Designing a minibinder against ribosomal protein bL12

The target is large ribosomal subunit protein bL12 from Candidatus Hepatoplasma crinochetorum.

Target sequence: MAINIENFIKDLEEMKVADLNKLIKAIEEKFNVSAALQVSAQGQMGDGAENAEKTVVLKSPGENKLAVIKLVRDLLGLGLMEAKKFVDNGGNIKENISADEAEKVAAQFKEIGADVEIK

Starting binder sequence: SSEEEEELRRARERYRKKKRVLRFIFKWLEEEIKGMSPEERKRLSKRINRIYRKYTRVLRREYIRELLRIKERHS

Predicted complex (target, then binder):
């Protein structure tokens, strides 16, 4: 079977979110018994330098909770109440990002007084 | 609670599996364009990366919403 790569890329660009989840599920079912999905998903970093899959954790919003809620809302695309609930609970703001991106995200939160950790 | 922690672990596991499948698809795309001219490879790689970022953001948002629902049920 010959697949035109550019047409496939175009199809991915135009796909709806619901169709994306269907595609992911179909691939999981076809390859579910294979360890290759688990292994190949982590092959992005060959060396330990970027180790790379950093996580930025919100420990505390600090004294400027409203600013933190706004930043979370903007970064994660959440509604206002969802962002407030996230900030109240704390948790992983971003996962599996580069060290450079993690530092940028962490700096934004530290700048407004939030207590964040890069793991 | 123990029940809450189990639900959170399962949600994280589902999210990580979806991310792994997405990475697999997009690594395959990058391999498929390697045979193209440098100019076409650069152009298509930019489109591929844009799509990848779009969908990782979607998956992240869905995951956060699920975590919030779990915590709400156990509060």
């Amino acid at each position: 079977m010959a697949i035109n790569i550019e047409n496939f890329i175009k199809d991915l660009e135009e796909m709806k979110v619901a169709d994306l989840n269907k595609l992911i599920k179909a691939i999981e079912e076809k390859f579910n018994v294979s360890a290759a999905l688990q292994v190949s998903a982590q092959g992005q970093m060959g060396d330990g330098a970027e180790n790379a899959e950093k996580t930025v954790v919100l420990k505390s919003p600090g004294e400027n909770k409203l600013a933190v809620i706004k930043l979370v809302r903007d970064l994660l695309g959440l509604g206002l109440m969802e962002a407030k609930k996230f900030v109240d609970n704390g948790g992983n703001i971003k996962e599996n990002i580069s060290a450079d991106e993690a530092e940028k995200v962490a700096a934004q939160f530290k700048e407004i007084g939030a207590d964040v950790e890069i793991k | 609670s123990s029940e809450e922690e189990e639900e959170l672990r399962r949600a994280r596991e589902r999210y990580r599996k979806k991310k792994r499948v997405l990475r697999f698809i997009f690594k395959w795309l990058e391999e498929e364009i390697k045979g193209m001219s440098p100019e076409e490879r650069k152009r298509l790689s930019k489109r591929i990366n844009r799509i990848y970022r779009k969908y990782t953001r979607v998956l992240r948002r869905e995951y956060i919403r699920e975590l919030l629902r779990i915590k709400e049920r156990h509060s």

All structures here are computed, and every effect on binding is a prediction drawn from them rather than a measurement.

1. The binder takes three changes: lysine 17 to arginine and phenylalanine 24 to methionine in helix 1, and arginine 60 to phenylalanine in helix 2. The lysine grazes target Glu28, the phenylalanine has no steady partner, and the arginine lies along target residues Asn92 to Glu95, making backbone hydrogen bonds and a salt bridge. The variant is predicted to bind more strongly than the start and becomes the working design. Binder Arg17 forms a salt bridge with target Glu28, Met24 meets target Val33 and Leu37, and Phe60 rests on target Leu76, Ile93, Lys94 and Glu95. Added nonpolar contact and the new charge pair may both contribute.

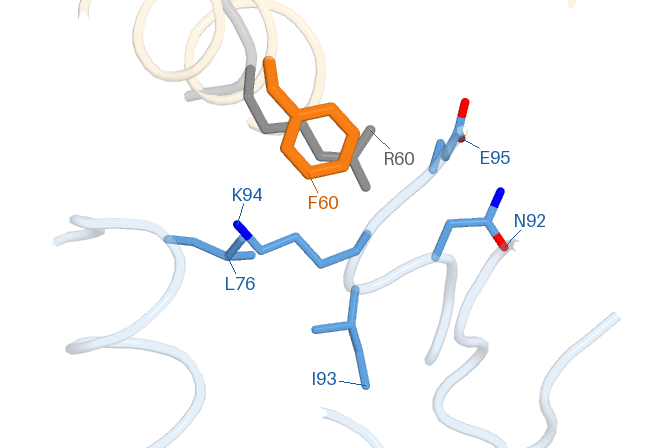
Arginine 60 to phenylalanine beside target Leu76 and Asn92 to Glu95, with the old side chain gray, the new one orange and target residues blue. The close-ups each come from a single predicted structure, whose polar contacts are dashed; only those that persist from model to model count as bonds in the text.

2. Methionine 36 to isoleucine, in the binder's loop, accompanies isoleucine 48 to asparagine and tyrosine 52 to leucine in helix 2. The methionine brushes target Ile5, the isoleucine packs against target Ile9, and the tyrosine makes no lasting contact. Set against the working design, the variant is inferior in predicted binding. Binder Asn48 only skims target Ile9, and the other two have no steady partner. A polar amide is probably a poor cover for this nonpolar spot.

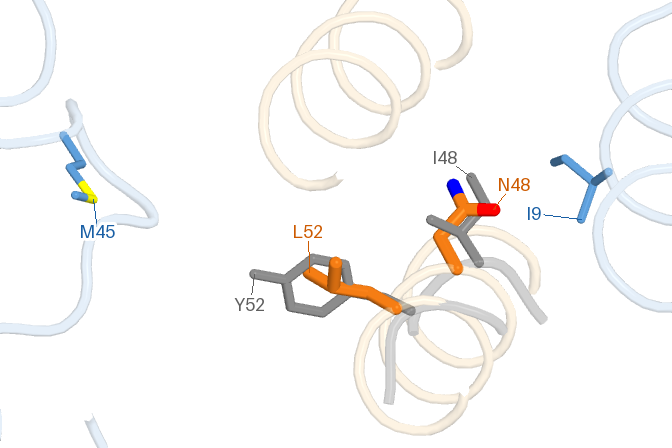
Isoleucine 48 to asparagine and tyrosine 52 to leucine, with target Ile9 and Met45.

3. Helix 1 is altered by phenylalanine 26 to alanine and lysine 27 to alanine, replacing residues that lean on target Leu12 and graze target Met45, respectively. The modeled grip tightens, and this variant becomes the working design. Neither alanine holds a contact, but binder Leu29 gains one with target Ile9, and binder Tyr63 with target Glu95. Less bulk may let the helix settle closer, and alanine also favors helical structure.

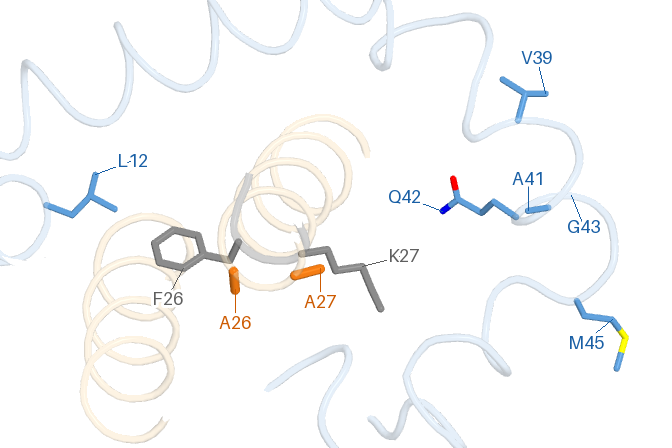
Phenylalanine 26 and lysine 27 to alanine, with target Leu12, Val39, Gln42 and Met45.

4. Near the end of helix 2 come lysine 71 to isoleucine and glutamate 72 to aspartate. The lysine lies against target Asn89, and the glutamate pairs with target Lys85. Predicted binding goes down. Both contacts survive, although binder Arg61 loses target Leu78 and binder Tyr63 loses target Glu95. Both replacements are poorer helix formers, which may unsettle this stretch.

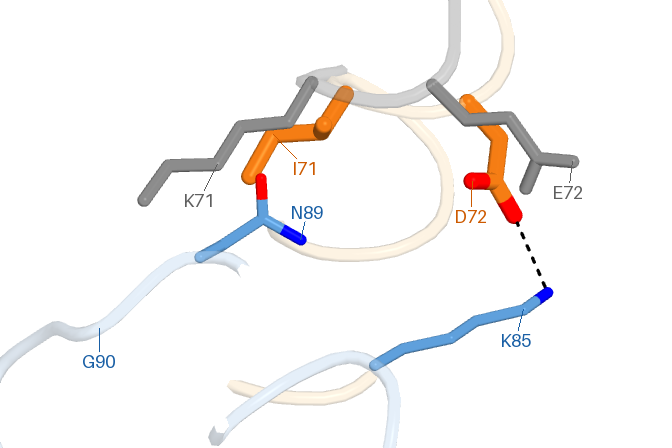
Lysine 71 to isoleucine and glutamate 72 to aspartate, with target Lys85 and Asn89.

5. Valine 21 to isoleucine, in helix 1, is combined with lysine 71 to isoleucine. The valine sits against target Ile24, Ile27 and Glu28, and the lysine against target Asn89. The computed outcome is negative for binding. Binder Ile21 keeps the same partners, Ile71 hardly reaches target Asn89, and binder Lys18 and Lys19 lose hydrogen bonds. Crowding at position 21 is possible, but Ile71 is common to this variant and the previous one.

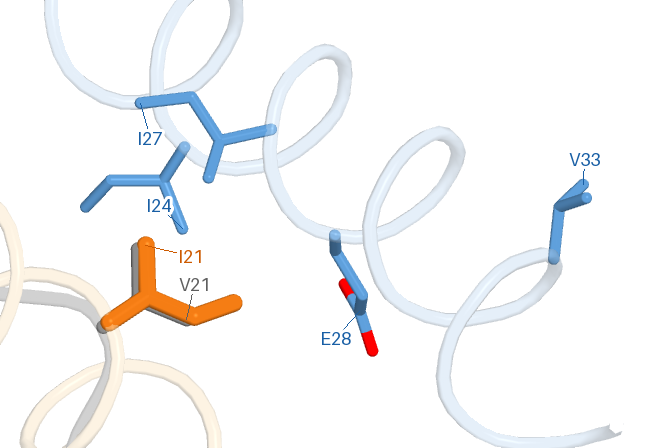
Valine 21 to isoleucine, with target Ile24, Ile27 and Glu28.

6. The changes are leucine 29 to asparagine in helix 1, with isoleucine 51 to leucine and glutamate 62 to serine in helix 2. The leucine touches target Phe8 and Ile9, the isoleucine covers target Ile9, Leu12 and Glu13, and the glutamate hydrogen-bonds to target Asn21. The variant is expected to bind far less strongly. Binder Asn29 and Ser62 have no steady partners, and Leu51 misses target Ile9. Uncovering the nonpolar patch is a likely cost.

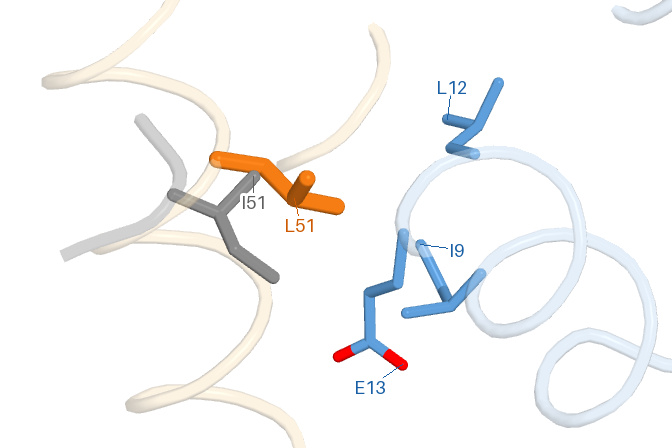
Isoleucine 51 to leucine, with target Ile9, Leu12 and Glu13.

7. Arginine 16 to glutamine, in helix 1, joins phenylalanine 60 to tyrosine and lysine 71 to glycine. The old residues respectively pair with target Glu53, occupy the site by target Leu76 and Ile93, and touch target Asn89. Predicted binding is about the same, and the working design stands. Binder Gln16 hydrogen-bonds to target Asn96, Tyr60 keeps the ring's contacts and adds a bond to the backbone of target Asn92, and Gly71 has no partner. Either ring seems acceptable, and Lys71 appears dispensable.

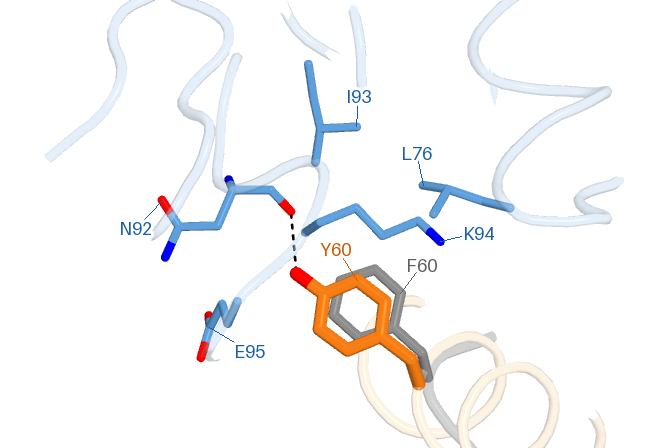
Phenylalanine 60 to tyrosine, with target Leu76 and Asn92 to Glu95.

8. The binder is altered by arginine 23 to lysine in helix 1 and arginine 47 to glutamate in helix 2. The first arginine has no steady partner, while the second bridges target Glu6 and Glu13 and lies over target Ile9. The modeled grip loosens greatly. Binder Lys23 only grazes target Ala49, and Glu47 sits near target Glu13. Trading two salt bridges for repulsion is the probable cause.

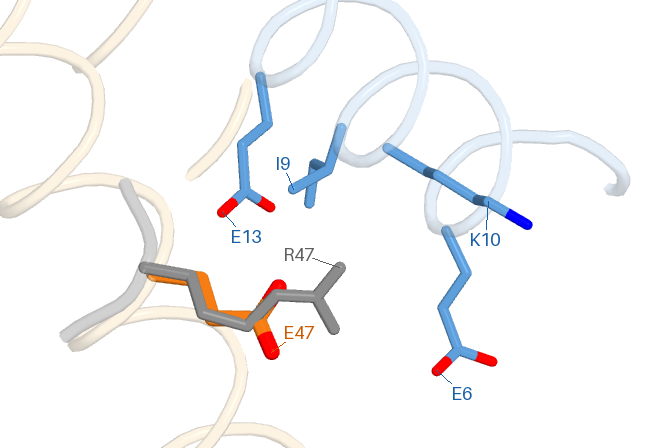
Arginine 47 to glutamate, with target Glu6, Ile9 and Glu13.

9. This variant carries methionine 36 to phenylalanine, arginine 43 to proline and tyrosine 52 to phenylalanine. The loop methionine touches target Ala2; in helix 2, the arginine pairs with target Glu6 and the tyrosine has no partner. Predicted binding falls. Binder Phe36 skims target Glu6 and Phe52 reaches target Leu12, but both Pro43 and the unchanged Arg47 lack salt bridges to target Glu6. That loss may matter, as may proline's tendency to disrupt helices.

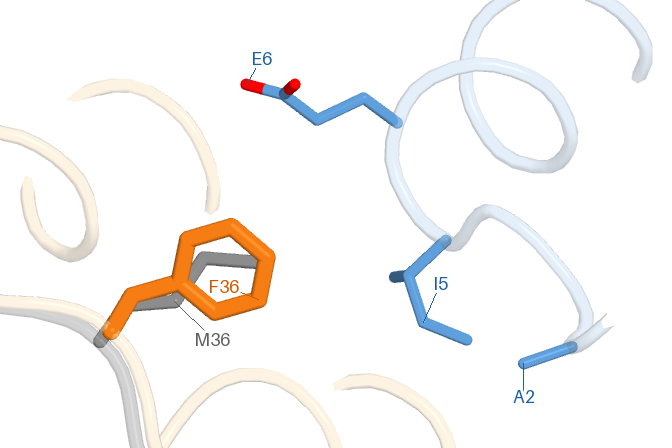
Methionine 36 to phenylalanine, with target Ala2, Ile5 and Glu6.

10. Helix 2 takes arginine 47 to lysine, arginine 57 to tyrosine and phenylalanine 60 to leucine. The first arginine bridges target Glu6 and Glu13, the second bonds to the backbone of target Asp74 and Leu75, and the ring lies by target Leu76 and Ile93. The computed outcome is strongly negative for binding. Binder Lys47 loses target Glu6, Tyr57 shifts to target Leu76 and Gly77, and Leu60 loses target Leu76 and Ile93. Arginine's broad charged tip and the ring's reach may both be missed.

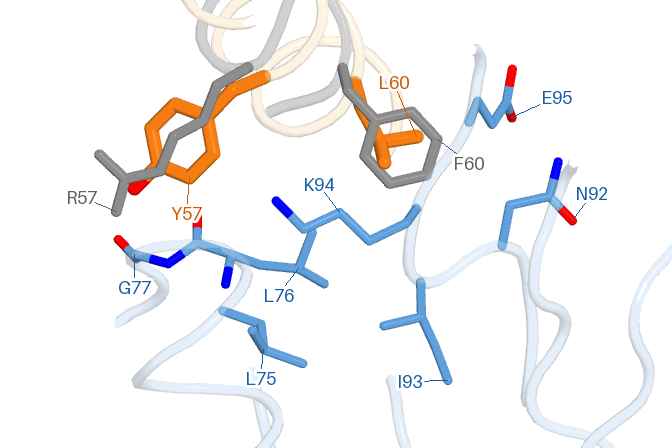
Phenylalanine 60 to leucine and arginine 57 to tyrosine, with target Leu75 to Gly77 and Asn92 to Glu95.

11. Arginine 12 to aspartate, in helix 1, comes with isoleucine 51 to methionine. The arginine rests on target Glu95, and the isoleucine on target Ile9, Leu12 and Glu13. The variant is predicted to bind much less strongly. Binder Asp12 loses contact, and Met51 keeps only target Leu12. Like leucine before it, methionine misses target Ile9, suggesting that isoleucine's shape matters here.

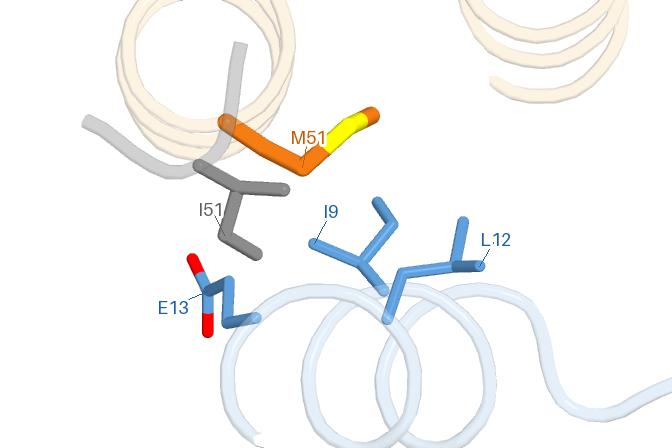
Isoleucine 51 to methionine, with target Ile9, Leu12 and Glu13.

12. The changes are arginine 12 to leucine, glutamate 62 to lysine and glutamate 72 to isoleucine, at binder positions that contact target Glu95, Asn21 and Lys85, respectively. Against the working design, modeled binding is far inferior. Binder Leu12 has no steady partner, Lys62 grazes target Val17 and Asn21, and Ile72 grazes target Lys85. The lost hydrogen bond and salt bridge plausibly share the cost.

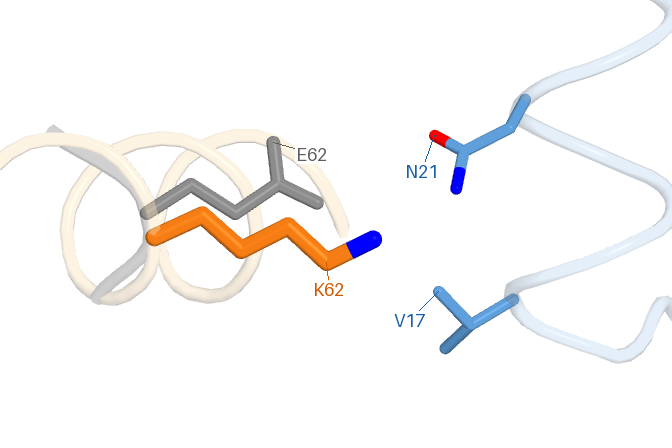
Glutamate 62 to lysine, with target Val17 and Asn21.

13. The binder is altered by arginine 17 to tyrosine, arginine 43 to histidine and arginine 61 to methionine. The first two pair with target Glu28 and Glu6; the third, in helix 2, lies on target Gly77 and Leu78. The predicted grip loosens sharply. Binder Tyr17 touches target Glu28 and Ser34, His43 loses contact, and Met61 keeps only target Gly77. Largely neutral side chains probably cannot replace the two salt bridges.

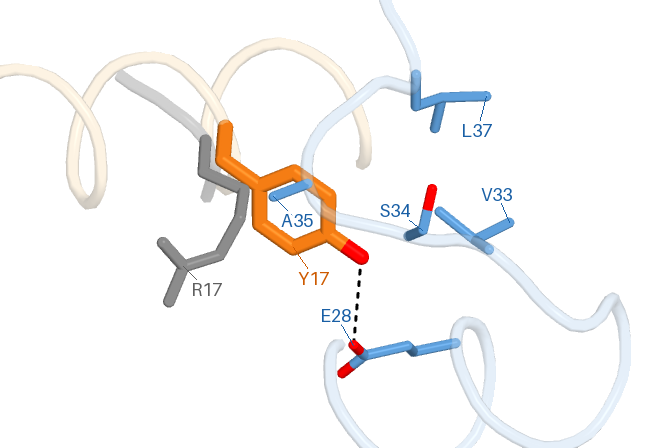
Arginine 17 to tyrosine, with target Glu28, Val33 and Ser34.

14. In helix 2, arginine 50 to tryptophan and lysine 71 to glutamine replace residues that brush target Glu13 and rest on target Asn89. Predicted binding stays roughly level, and neither change is kept. Binder Trp50 packs against target Glu13, and Gln71 hydrogen-bonds to target Asn89. These contacts may be too peripheral to add much.

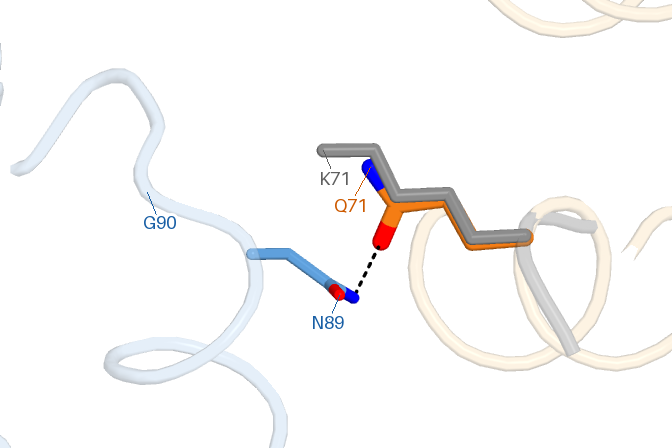
Lysine 71 to glutamine, with target Asn89 and Gly90.

15. Tyrosine 15 to arginine, in helix 1, is paired with glutamate 72 to glutamine. The tyrosine just reaches target Glu95, and the glutamate pairs with target Lys85. The computed outcome is strongly negative, and the binder's placement is too uncertain to assign contacts. Glutamine cannot form the salt bridge, but whether that explains so large a drop is unclear.

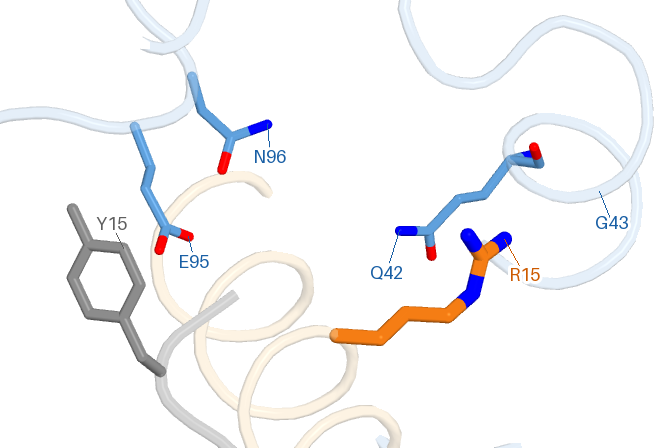
Tyrosine 15 to arginine, laid onto the working design's pose, with target Gln42, Glu95 and Asn96.

16. Helix 1 takes tyrosine 15 to valine and isoleucine 25 to threonine. The tyrosine grazes target Glu95, and the isoleucine meets target Ile27. The variant is expected to bind far less strongly. Binder Val15 has no partner, Thr25 still meets target Ile27, and binder Lys19 and Tyr63 lose their hydrogen bonds around target Glu95. Threonine may suit its nonpolar neighbor poorly, and Tyr15 may matter more than its slight contact suggests.

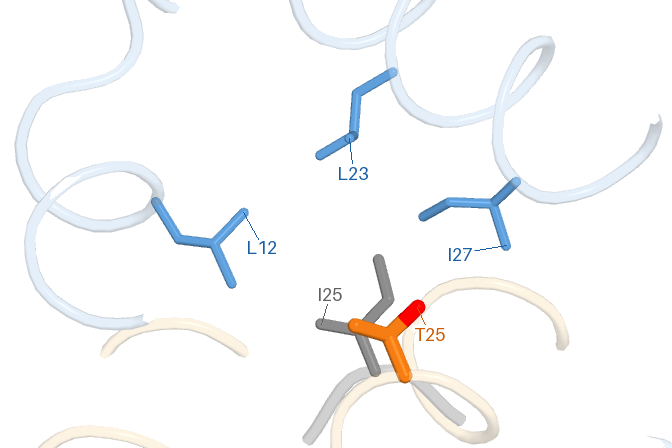
Isoleucine 25 to threonine, with target Leu12, Leu23 and Ile27.

17. Arginine 20 to histidine and leucine 29 to tryptophan, in helix 1, join isoleucine 64 to leucine in helix 2. The arginine touches target Gln38, the leucine target Phe8 and Ile9, and the isoleucine target Leu78 and Phe86. Predicted binding is far inferior, with no reliable placement of the binder. Tryptophan may be too large for its site, though no trustworthy contacts confirm this.

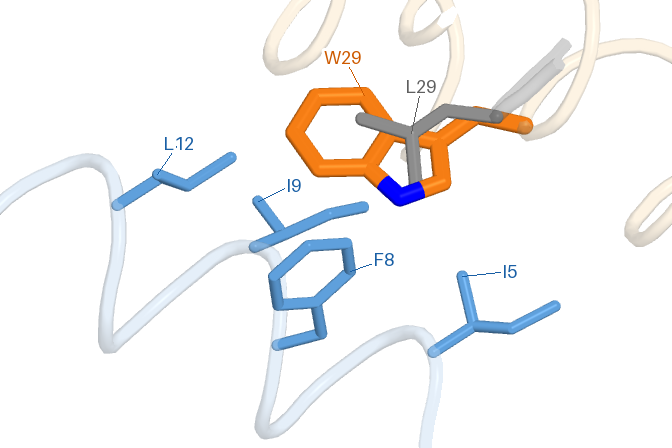
Leucine 29 to tryptophan, with target Ile5, Phe8, Ile9 and Leu12.

18. The binder is altered by lysine 19 to phenylalanine, arginine 20 to methionine and isoleucine 64 to methionine. The lysine, in helix 1, bonds to the backbone of target Glu95 and Asn96; the arginine touches target Gln38, and the isoleucine target Leu78 and Phe86. The modeled grip loosens greatly. Binder Phe19 skims target Asn96, Met20 loses contact, and Met64 keeps only target Phe86. The ring cannot donate lysine's hydrogen bonds, which is one likely cost.

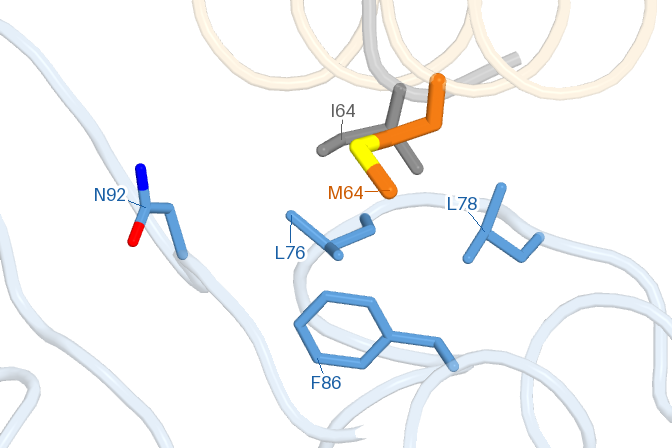
Isoleucine 64 to methionine, with target Leu78 and Phe86.

19. Arginine 23 to lysine comes with tyrosine 55 to isoleucine and arginine 57 to leucine in helix 2. The first arginine has no steady partner. The tyrosine bonds to the backbone of target Leu12 and Met15 while packing on target Met15 and Leu20, and the second arginine bonds to the backbone of target Asp74 and Leu75. Predicted binding drops steeply. Binder Lys23 stays unpartnered, Ile55 keeps only target Leu20, and Leu57 touches target Leu76. Neither nonpolar side chain can supply the backbone hydrogen bonds, which probably accounts for much of the drop.

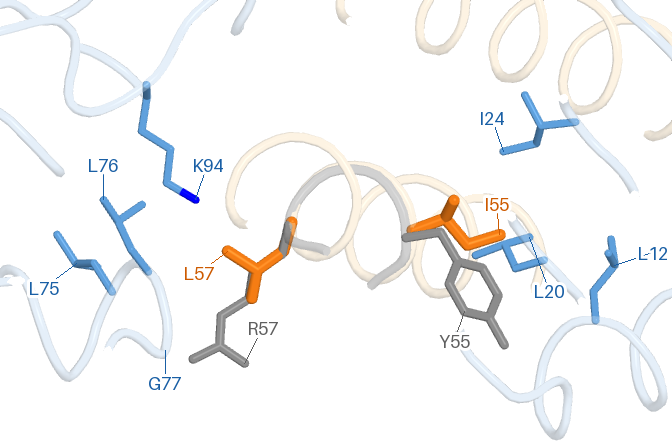
Tyrosine 55 to isoleucine and arginine 57 to leucine, with target Leu12, Leu20, Leu75 and Leu76.

The best design is variant 3, carrying Arg17, Met24, Ala26, Ala27 and Phe60. Its modeled interface is confident, and its predicted binding is far better than the start's.

Final binder sequence: SSEEEEELRRARERYRRKKRVLRMIAAWLEEEIKGMSPEERKRLSKRINRIYRKYTRVLFREYIRELLRIKERHS

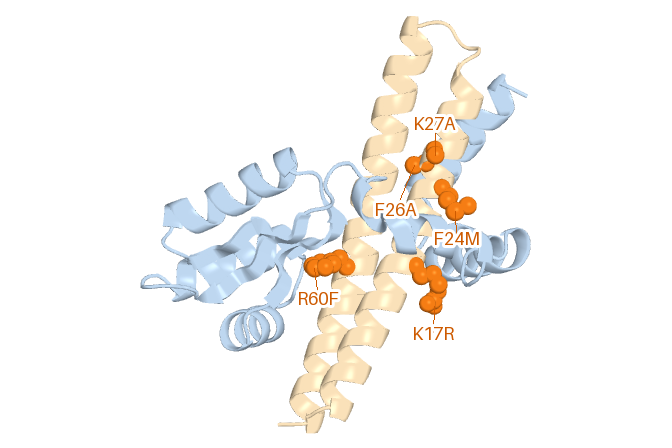
The final complex, with the target pale blue, the binder pale orange and side chains that differ from the start as orange spheres.

Because the changes come in groups, the role of any single position remains an inference. The predictions favor closely fitted nonpolar side chains on the target's helices: binder Leu29, Ile48 and Ile51 around target Ile9, Val21 and Ile25 at target Ile27, and Ile64 at target Leu78 and Phe86. They also favor an aromatic ring at binder position 60, by target Leu76 and Ile93, and small residues at binder positions 26 and 27.

Among polar contacts, they favor binder Arg43 and Arg47 at target Glu6, with Arg47 also reaching target Glu13, as well as Arg17 at target Glu28, Glu62 at target Asn21 and Glu72 at target Lys85. Binder Lys19, Tyr55 and Arg57 supply hydrogen bonds to the target's backbone, and Arg12, Tyr15 and Arg20 seem best retained. Binder positions 16, 50 and 71 allow some latitude, though both variants with Ile71 fare worse. The predictions weigh against placing acidic residues beside the target's glutamates, removing backbone hydrogen-bond donors, and making the fitted nonpolar residues polar, larger or differently branched.